# Substitutions in a minibinder against lectoxin-Thr1

A tryptophan at the start of a helix marks one surface of the *Anolis* C-type lectin lectoxin-Thr1, where charged helical residues border loops bearing aromatic side chains. An 84-residue minibinder was modelled against this lectin, with each variant made from the best design so far, called the working design. All structures and outcomes below were computed, and none was verified by experiment.

Target sequence: MDRFLSCTLGFVMVGLSLQGRTKQDAAVKSCPPELLSYRKDCYKFFSFKVSWIEAEKICQDYMPGAHLTSVDSFAEMSEIDTYVLDNYNYFENVWIGLYRVGKNKSIPAEKIKWFWSDGSSSRYRYWDEGEPNNKNYRENCVELLHDTGFRYWNDEDCDSKRRFLCKYKL

Starting binder: MSIEEELDLGDGIVAFIEYSKNTLMVNIFNELTDKHGLFTFTDVKAEDLTSKDGFFEYRSDDNLVRLRLDKDTGEKEIIIKSLQ

A model of the two together, with the target as the first chain:
Amino acid sequence: MDRFLSCTLGFVMVGLSLQGRTKQDAAVKSCPPELLSYRKDCYKFFSFKVSWIEAEKICQDYMPGAHLTSVDSFAEMSEIDTYVLDNYNYFENVWIGLYRVGKNKSIPAEKIKWFWSDGSSSRYRYWDEGEPNNKNYRENCVELLHDTGFRYWNDEDCDSKRRFLCKYKL
Amino acid sequence: MSIEEELDLGDGIVAFIEYSKNTLMVNIFNELTDKHGLFTFTDVKAEDLTSKDGFFEYRSDDNLVRLRLDKDTGEKEIIIKSLQ
């Protein structure tokens, strides 16, 4: 019986993960140890490179309610950039869940809307200097820049292959 | 082949449809509530898509997306479902 069902109620987590036949502890849910945990969210980094839309689908298939990560605050951004930098410091940028539509429309630039794929209404942004610049008029997806320690954002062609970060709520 | 369309579905609802390189992205946005949903599909064959005058459909063995507004009656269809 997870051998330790009573231990899973307890604080006896002496560096061992709960394993085996633990029934889902209805009182306590926590992120898997390898994921970033912040407030009530878990974050999963994927190190293989895919397009933005493929990344979003992989997030959704990974866990119910998972999407490419949204960012609601500087505190959340600081947790994310530290996590990725300290554990996954690749020399390549990372997709997050911000995107826009209407790349070929004649909508005035001030009316272009950015959306989070998870439906968040967050208006938090942390663009790198000069961004978003819609380079080549095809940059409708958003990435964390590796050369800024994954803190600053850039708009990028959604077809570019990037590593990515998923987020889901406990 | 690629598709880039915006469909007015009435009642403040707009659909943004983007298809290229066998991927389909459908964003449903409600201008009155500021709520939105994104629906993504991969391995989408162009032959499974129909896009014409206020009507969009993606139908495969596994999925149905149908978006239209009948401008004469105001009837609309906003269907996004798995056929699994």
């Amino acid at each position: 019986m997870d051998r330790f069902l009573s231990c899973t109620l307890g604080f006896v987590m002496v560096g061992l993960s709960l394993q085996g036949r633990t029934k889902q502890d209805a009182a306590v849910k926590s992120c898997p140890p390898e994921l970033l945990s912040y407030r009530k969210d878990c974050y999963k980094f994927f190190s293989f490179k895919v397009s933005w839309i493929e990344a979003e689908k992989i997030c959704q298939d990974y866990m119910p309610g998972a999407h490419l990560t949204s960012v609601d605050s500087f505190a959340e951004m600081s947790e994310i950039d530290t996590y990725v930098l300290d554990n996954y410091n690749y020399f390549e940028n990372v997709w997050i869940g911000l995107y826009r539509v209407g790349k070929n429309k004649s909508i005035p630039a001030e009316k272009i809307k950015w959306f989070w794929s998870d439906g968040s209404s967050s208006r938090y942004r942390y663009w790198d200097e000069g961004e978003p610049n819609n380079k080549n008029y095809r940059e409708n997806c958003v990435e964390l820049l590796h050369d800024t320690g994954f803190r600053y954002w850039n708009d990028e062609d959604c077809d570019s292959k990037r590593r990515f970060l998923c987020k889901y709520k406990l | 082949m690629s598709i880039e369309e915006e469909l007015d579905l009435g009642d403040g609802i707009v659909a943004f449809i983007e298809y290229s390189k066998n991927t389909l992205m459908v964003n449903i946005f409600n201008e009155l509530t500021d709520k939105h949903g994104l629906f993504t599909f991969t391995d989408v064959k162009a032959e499974d898509l129909t896009s014409k005058d206020g009507f969009f459909e993606y139908r495969s063995d596994d999925n149905l997306v149908r978006l239209r507004l009948d401008k004469d009656t105001g009837e609309k269809e906003i269907i996004i479902k798995s056929l699994q």

## p.Glu18Gln

Binder Glu18, on strand 2, had no assignable contacts because the starting design could not be placed reliably on the target. Variant p.Glu18Gln left predicted affinity about level. Removing the charge did not settle the placement, and the starting sequence remained the working design.

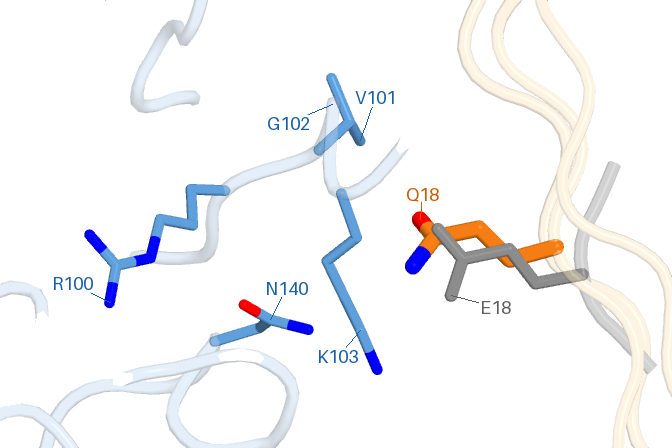
Position 18 in p.Glu18Gln, with the old side chain gray, the new one orange, and target residues including Val101, Gly102 and Lys103 blue. Throughout, dashed lines are the polar contacts of just the one model drawn; the text counts only contacts that most of the models share.

## p.Phe16Tyr/p.Thr40Ala

The binder's Phe16 on strand 2 and Thr40 on strand 4 likewise had no dependable contacts. For p.Phe16Tyr/p.Thr40Ala, the predicted outcome was a gain of affinity, and both substitutions were kept. A defined pose emerged, with Tyr16 against target Val101 and Ala40 against target Ile53 and Lys57. Alanine may have let the strand approach the helix, but this pair could not apportion the credit.

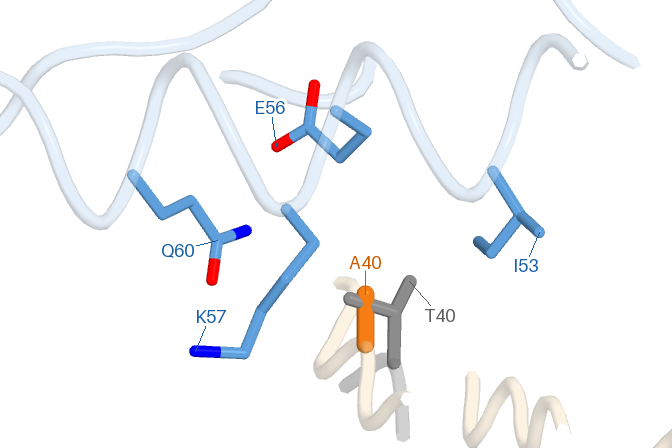
The p.Thr40Ala substitution beside target Ile53, Glu56, Lys57 and Gln60.

## p.Asn27His

Binder Asn27, on strand 3, lay against target Tyr99 and hydrogen-bonded to it. Engineered into the working design, p.Asn27His greatly tightened predicted binding and was adopted. As the pose shifted, histidine preserved both interactions and also reached target Val101 and Phe115. Its flat ring probably suited this patch by covering nonpolar surface while still offering a polar nitrogen.

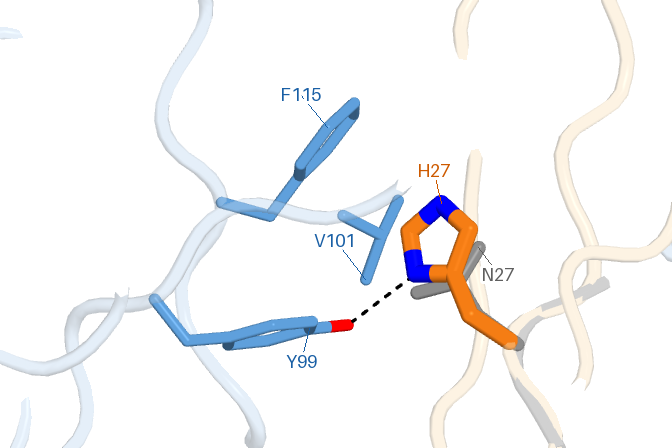
The p.Asn27His substitution near target Tyr99, Val101 and Phe115, with the old binder laid onto the new pose.

## p.Asn30Lys/p.Phe41Val

Binder Asn30, on strand 3, made no lasting target contact, while Phe41 on strand 4 grazed target Ile53. Variant p.Asn30Lys/p.Phe41Val gave a large loss of predicted affinity and was discarded. Lys30 found no partner, and Val41 only brushed target Lys57. The binder moved, gaining a salt bridge from its Asp34 to target Arg123 but separating its Met25 from target Tyr99. Either substitution could have disturbed the sheet.

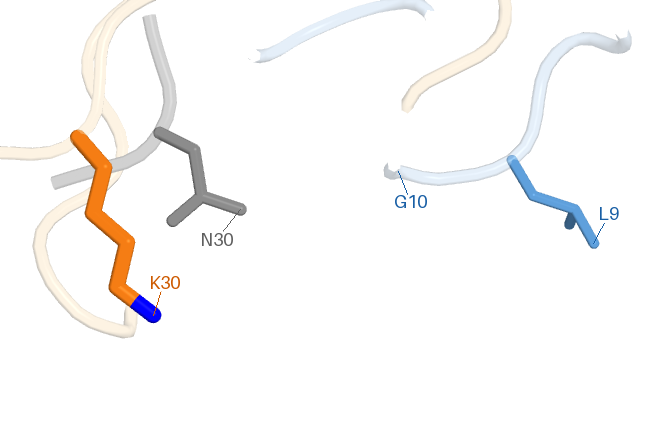
The p.Asn30Lys substitution, with target Leu9 and Gly10.

## p.Leu38Phe

Binder Leu38, on strand 4, nestled among target Trp52, Glu56, Tyr99 and Ser117. The predicted outcome for p.Leu38Phe was a severe loss of affinity, so leucine stayed. Phenylalanine kept those neighbours and added target Ile53, but the pose changed: binder Met25 left target Tyr99, and binder Lys21 left target Asp159. The rigid ring was probably too bulky for a space that leucine already filled.

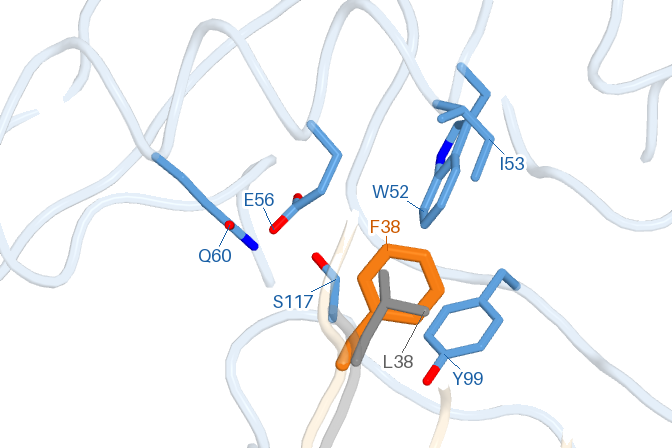
The p.Leu38Phe substitution among target Trp52, Ile53, Glu56, Tyr99 and Ser117.

## p.Leu83Arg

Binder Leu83, in the C-terminal loop, had no persistent target partner. Introducing p.Leu83Arg preserved predicted binding, and the working design stood. Arginine only skimmed target Met1 and Asp2, apparently too fleetingly for its charge to matter.

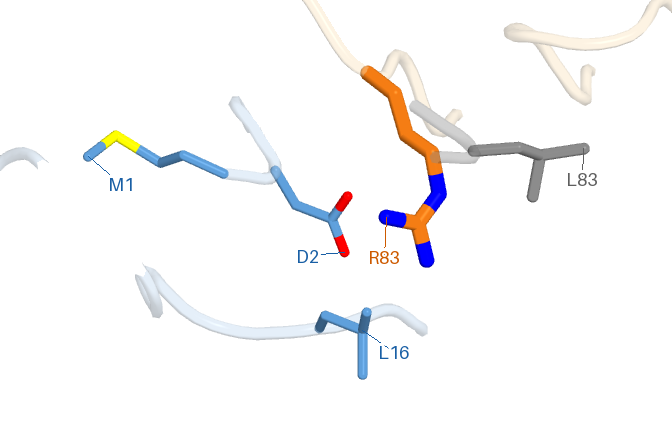
The p.Leu83Arg substitution near target Met1, Asp2 and Leu16, with the old binder laid onto the new pose.

## p.His36Tyr

Binder His36, on strand 4, rested on target Phe115 and Gly119 and hydrogen-bonded to the backbone of target Trp116. Variant p.His36Tyr sharply lowered predicted affinity and was rejected. Tyrosine retained these contacts, adding packing against target Trp116 and a hydrogen bond to the backbone of target Ser120. The contacts did not explain the loss, although the longer side chain may have fitted this loop less comfortably.

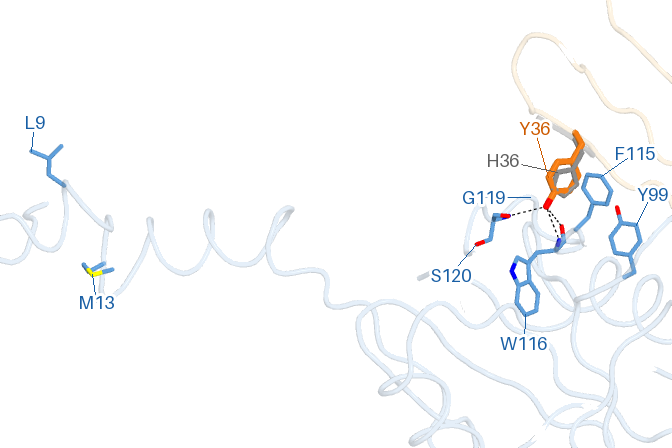
The p.His36Tyr substitution beside target Phe115, Trp116, Gly119 and Ser120.

## p.Met25Leu

Binder Met25, on strand 3, spanned target Ile53, Tyr99 and Val101. For p.Met25Leu, the prediction was a loss of affinity, and methionine was retained. In a shifted pose, leucine touched only target Ile53. Although similarly hydrophobic, the shorter, branched side chain seemed unable to bridge the helix and the neighbouring loop.

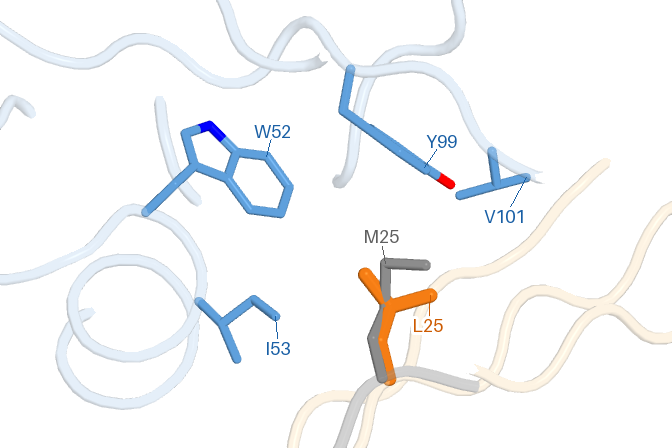
The p.Met25Leu substitution with target Trp52, Ile53, Tyr99 and Val101.

## p.Gly37Ser

Binder Gly37 sat between two contact residues on strand 4 without engaging the target itself. Placed in the working design, p.Gly37Ser left modelled binding essentially unchanged and was not carried forward. Serine also found no partner, consistent with neighbouring side chains on a strand pointing in opposite directions.

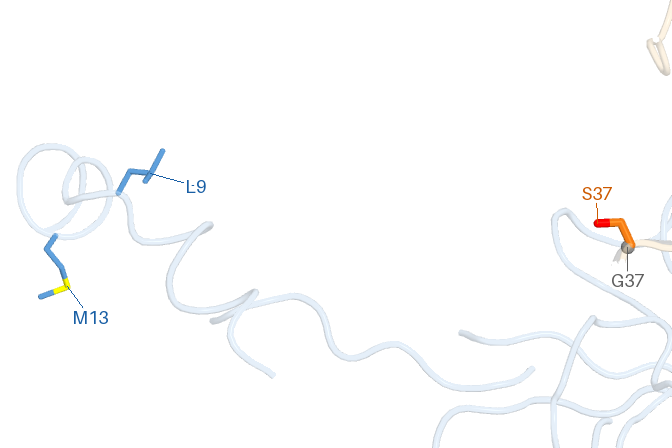
The p.Gly37Ser substitution, with target Leu9 and Met13.

## p.Ala40Phe

In the working design, binder Ala40 now lay against target Lys57. Variant p.Ala40Phe brought a steep fall in predicted affinity and was dropped. The ring touched target Ile53, Glu56, Lys57 and Gln60, but the binder was displaced. Its Thr23 and Met25 lost target Ile53, and its Lys21 lost target Asp159. Phenylalanine probably acted as a wedge, making local contacts at the expense of the wider fit.

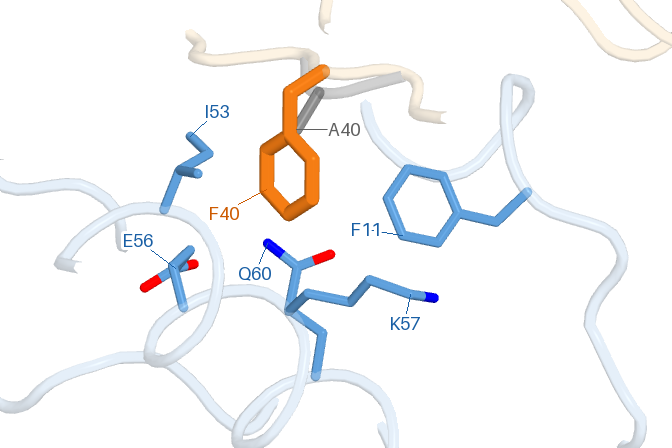
The p.Ala40Phe substitution by target Ile53, Glu56, Lys57 and Gln60, with the old binder laid onto the new pose.

## p.His27Ile

Binder His27 hydrogen-bonded to target Tyr99 and covered it along with target Val101 and Phe115. The predicted outcome for p.His27Ile was a loss of affinity, so histidine remained. Isoleucine still touched both aromatic residues but gave up the valine and the hydrogen bond. In the altered pose, binder Glu18 bonded to target Tyr99 instead, while binder Leu38 lost contact with it. With the asparagine result, this suggested that position 27 needed both polarity and a broad packing surface.

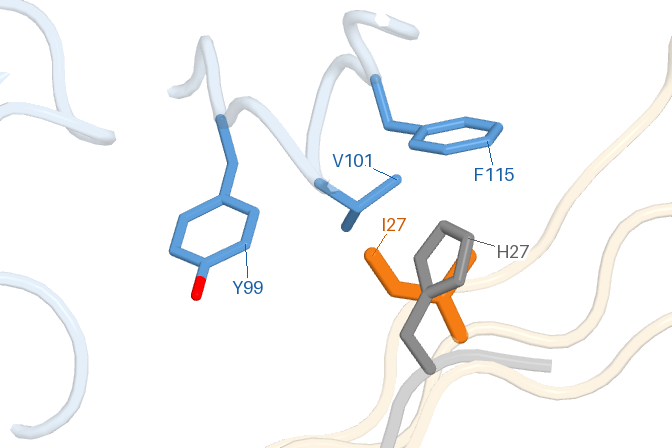
The p.His27Ile substitution near target Tyr99, Val101 and Phe115.

## p.Gly37Asn/p.Ala40Leu

On binder strand 4, Gly37 had no target partner and Ala40 met target Lys57. Together, p.Gly37Asn/p.Ala40Leu greatly loosened predicted binding, and neither was kept. Asn37 made no stable contact, while Leu40 settled against target Ile53 and Glu56. The pose moved, pulling binder Met25 from target Tyr99 and binder Leu38 from target Glu56. Crowding at position 40 would fit the phenylalanine result, though asparagine could also have contributed.

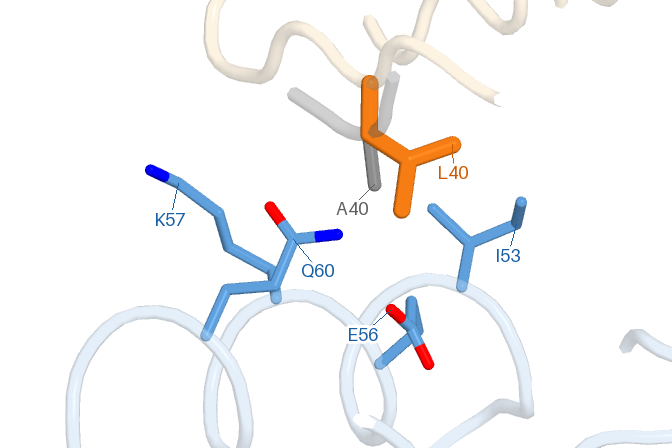
The p.Ala40Leu substitution beside target Ile53, Glu56, Lys57 and Gln60.

## p.Ile28Lys

Binder Ile28, on strand 3, had no regular contact with the target. Variant p.Ile28Lys caused a large loss of predicted affinity and was set aside. Lysine made no contact either, yet the binder shifted. Its Met25 lost target Tyr99, its His27 lost target Val101, and its Glu18 approached the like-charged target Asp159. New backbone hydrogen bonds did not compensate. Isoleucine may have supported the binder's own fold, a role for which a charged residue is poorly suited.

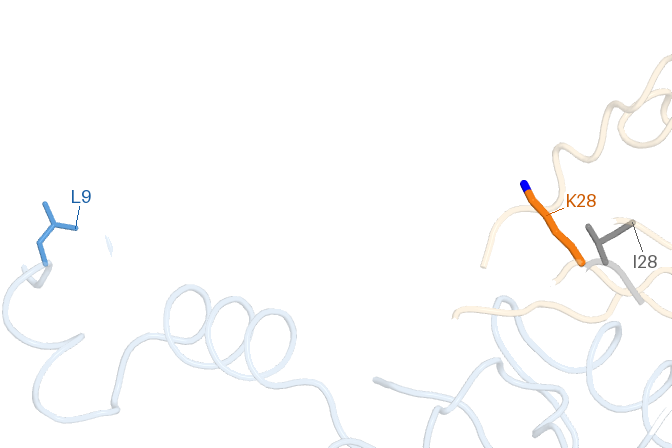
The p.Ile28Lys substitution, with target Leu9.

## p.Ala40Thr

This substitution restored the starting threonine in place of binder Ala40, the neighbour of target Lys57. For p.Ala40Thr, the prediction was a large loss of affinity, and alanine stayed. Threonine met target Ile53 instead, in a changed pose that parted binder Met25 from target Tyr99 and binder Leu38 from target Glu56. Even a small branched side chain seemed too much here. This supported a role for alanine in the earlier paired gain, without excluding one for binder Tyr16.

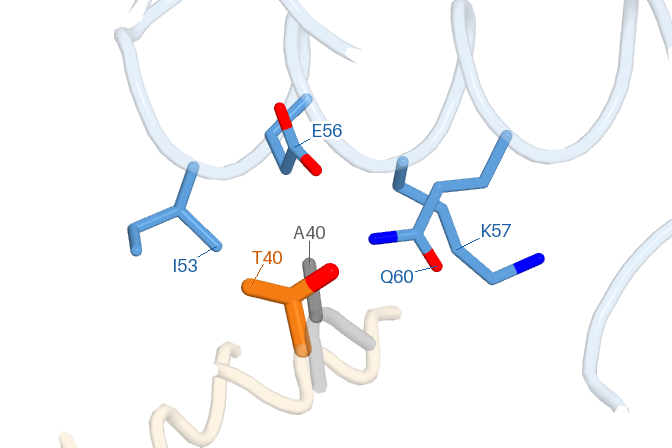
The p.Ala40Thr substitution beside target Ile53, Glu56, Lys57 and Gln60.

## p.Thr23Gly

Binder Thr23, on strand 3, pressed against target Ile53. Engineered into the working design, p.Thr23Gly tightened predicted binding and was adopted. Glycine only grazed the isoleucine, but the binder resettled. Its Asn22 met target Ser51 and hydrogen-bonded to target Asp159, which lost its salt bridge with binder Lys21. Binder Ala40 also regained target Ile53. Removing the side chain probably gave the room or backbone freedom for a closer fit.

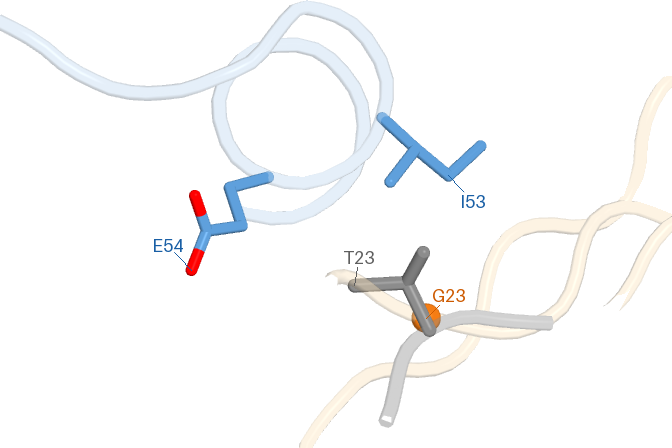
The p.Thr23Gly substitution next to target Ile53 and Glu54.

## p.Phe55Tyr

Binder Phe55, on strand 6, lay away from the target. Variant p.Phe55Tyr left predicted affinity much as before and was not retained. Tyrosine also remained out of contact. Binder Phe29 lost its packing with target Lys113, apparently at little cost.

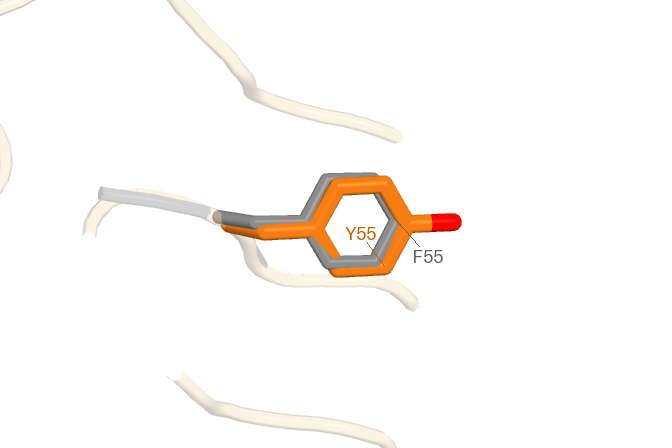
The p.Phe55Tyr substitution, with no target residue close enough to be drawn.

## p.Tyr16Phe/p.His36Gln

Binder Tyr16 lay on target Val101 and Gly102, while binder His36 touched target Phe115 and Gly119 and bonded to the backbone of target Trp116. The predicted outcome for p.Tyr16Phe/p.His36Gln was a large loss of affinity, and the pair was rejected. Phe16 lost target Gly102, and Gln36 kept its packing but lost the hydrogen bond. Either could have mattered. That bond alone could not explain a preference for histidine, since tyrosine at position 36 had kept it and still fared poorly.

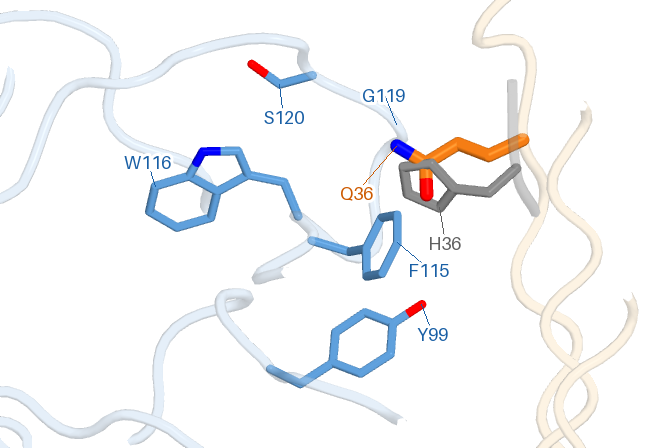
The p.His36Gln substitution near target Phe115, Trp116, Gly119 and Ser120.

## The resulting design

The best design carried p.Phe16Tyr/p.Thr23Gly/p.Asn27His/p.Thr40Ala. It had a confidently modelled interface and far better predicted binding than the start.

Final binder: MSIEEELDLGDGIVAYIEYSKNGLMVHIFNELTDKHGLFAFTDVKAEDLTSKDGFFEYRSDDNLVRLRLDKDTGEKEIIIKSLQ

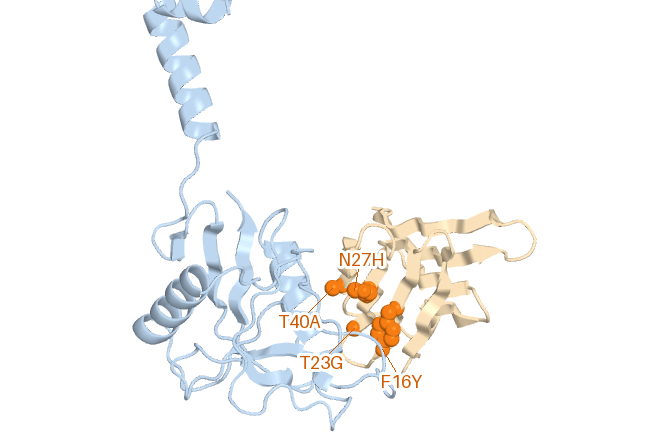
The final complex, with the target pale blue, the binder pale orange, and side chains that differ from the start as orange spheres.

## What the target favored

The predictions favored binder strands 3 and 4 lying close across the target's helix and loops. Around target Tyr99, they favored a long, flexible methionine at binder position 25, a hydrogen-bonding histidine ring at 27 and a moderately sized leucine at 38. Histidine at binder position 36 suited the loop around target Phe115, and Tyr16 covered target Val101, although its own contribution was never isolated.

Against target Ile53 and Lys57, small binder residues were preferred: glycine at 23 and alanine at 40. At the rim, binder Asn22 bonded to target Asp159, binder Phe29 and Asp34 engaged target Lys113, and binder Thr42 rested on target Glu54 and Lys57.

The predictions disfavored larger side chains at binder positions 36, 38 and 40, even when they touched more of the target, as well as leucine at 25, isoleucine at 27 and lysine at the noncontacting position 28. Close fit of the whole sheet appeared to matter more than the reach of any one side chain.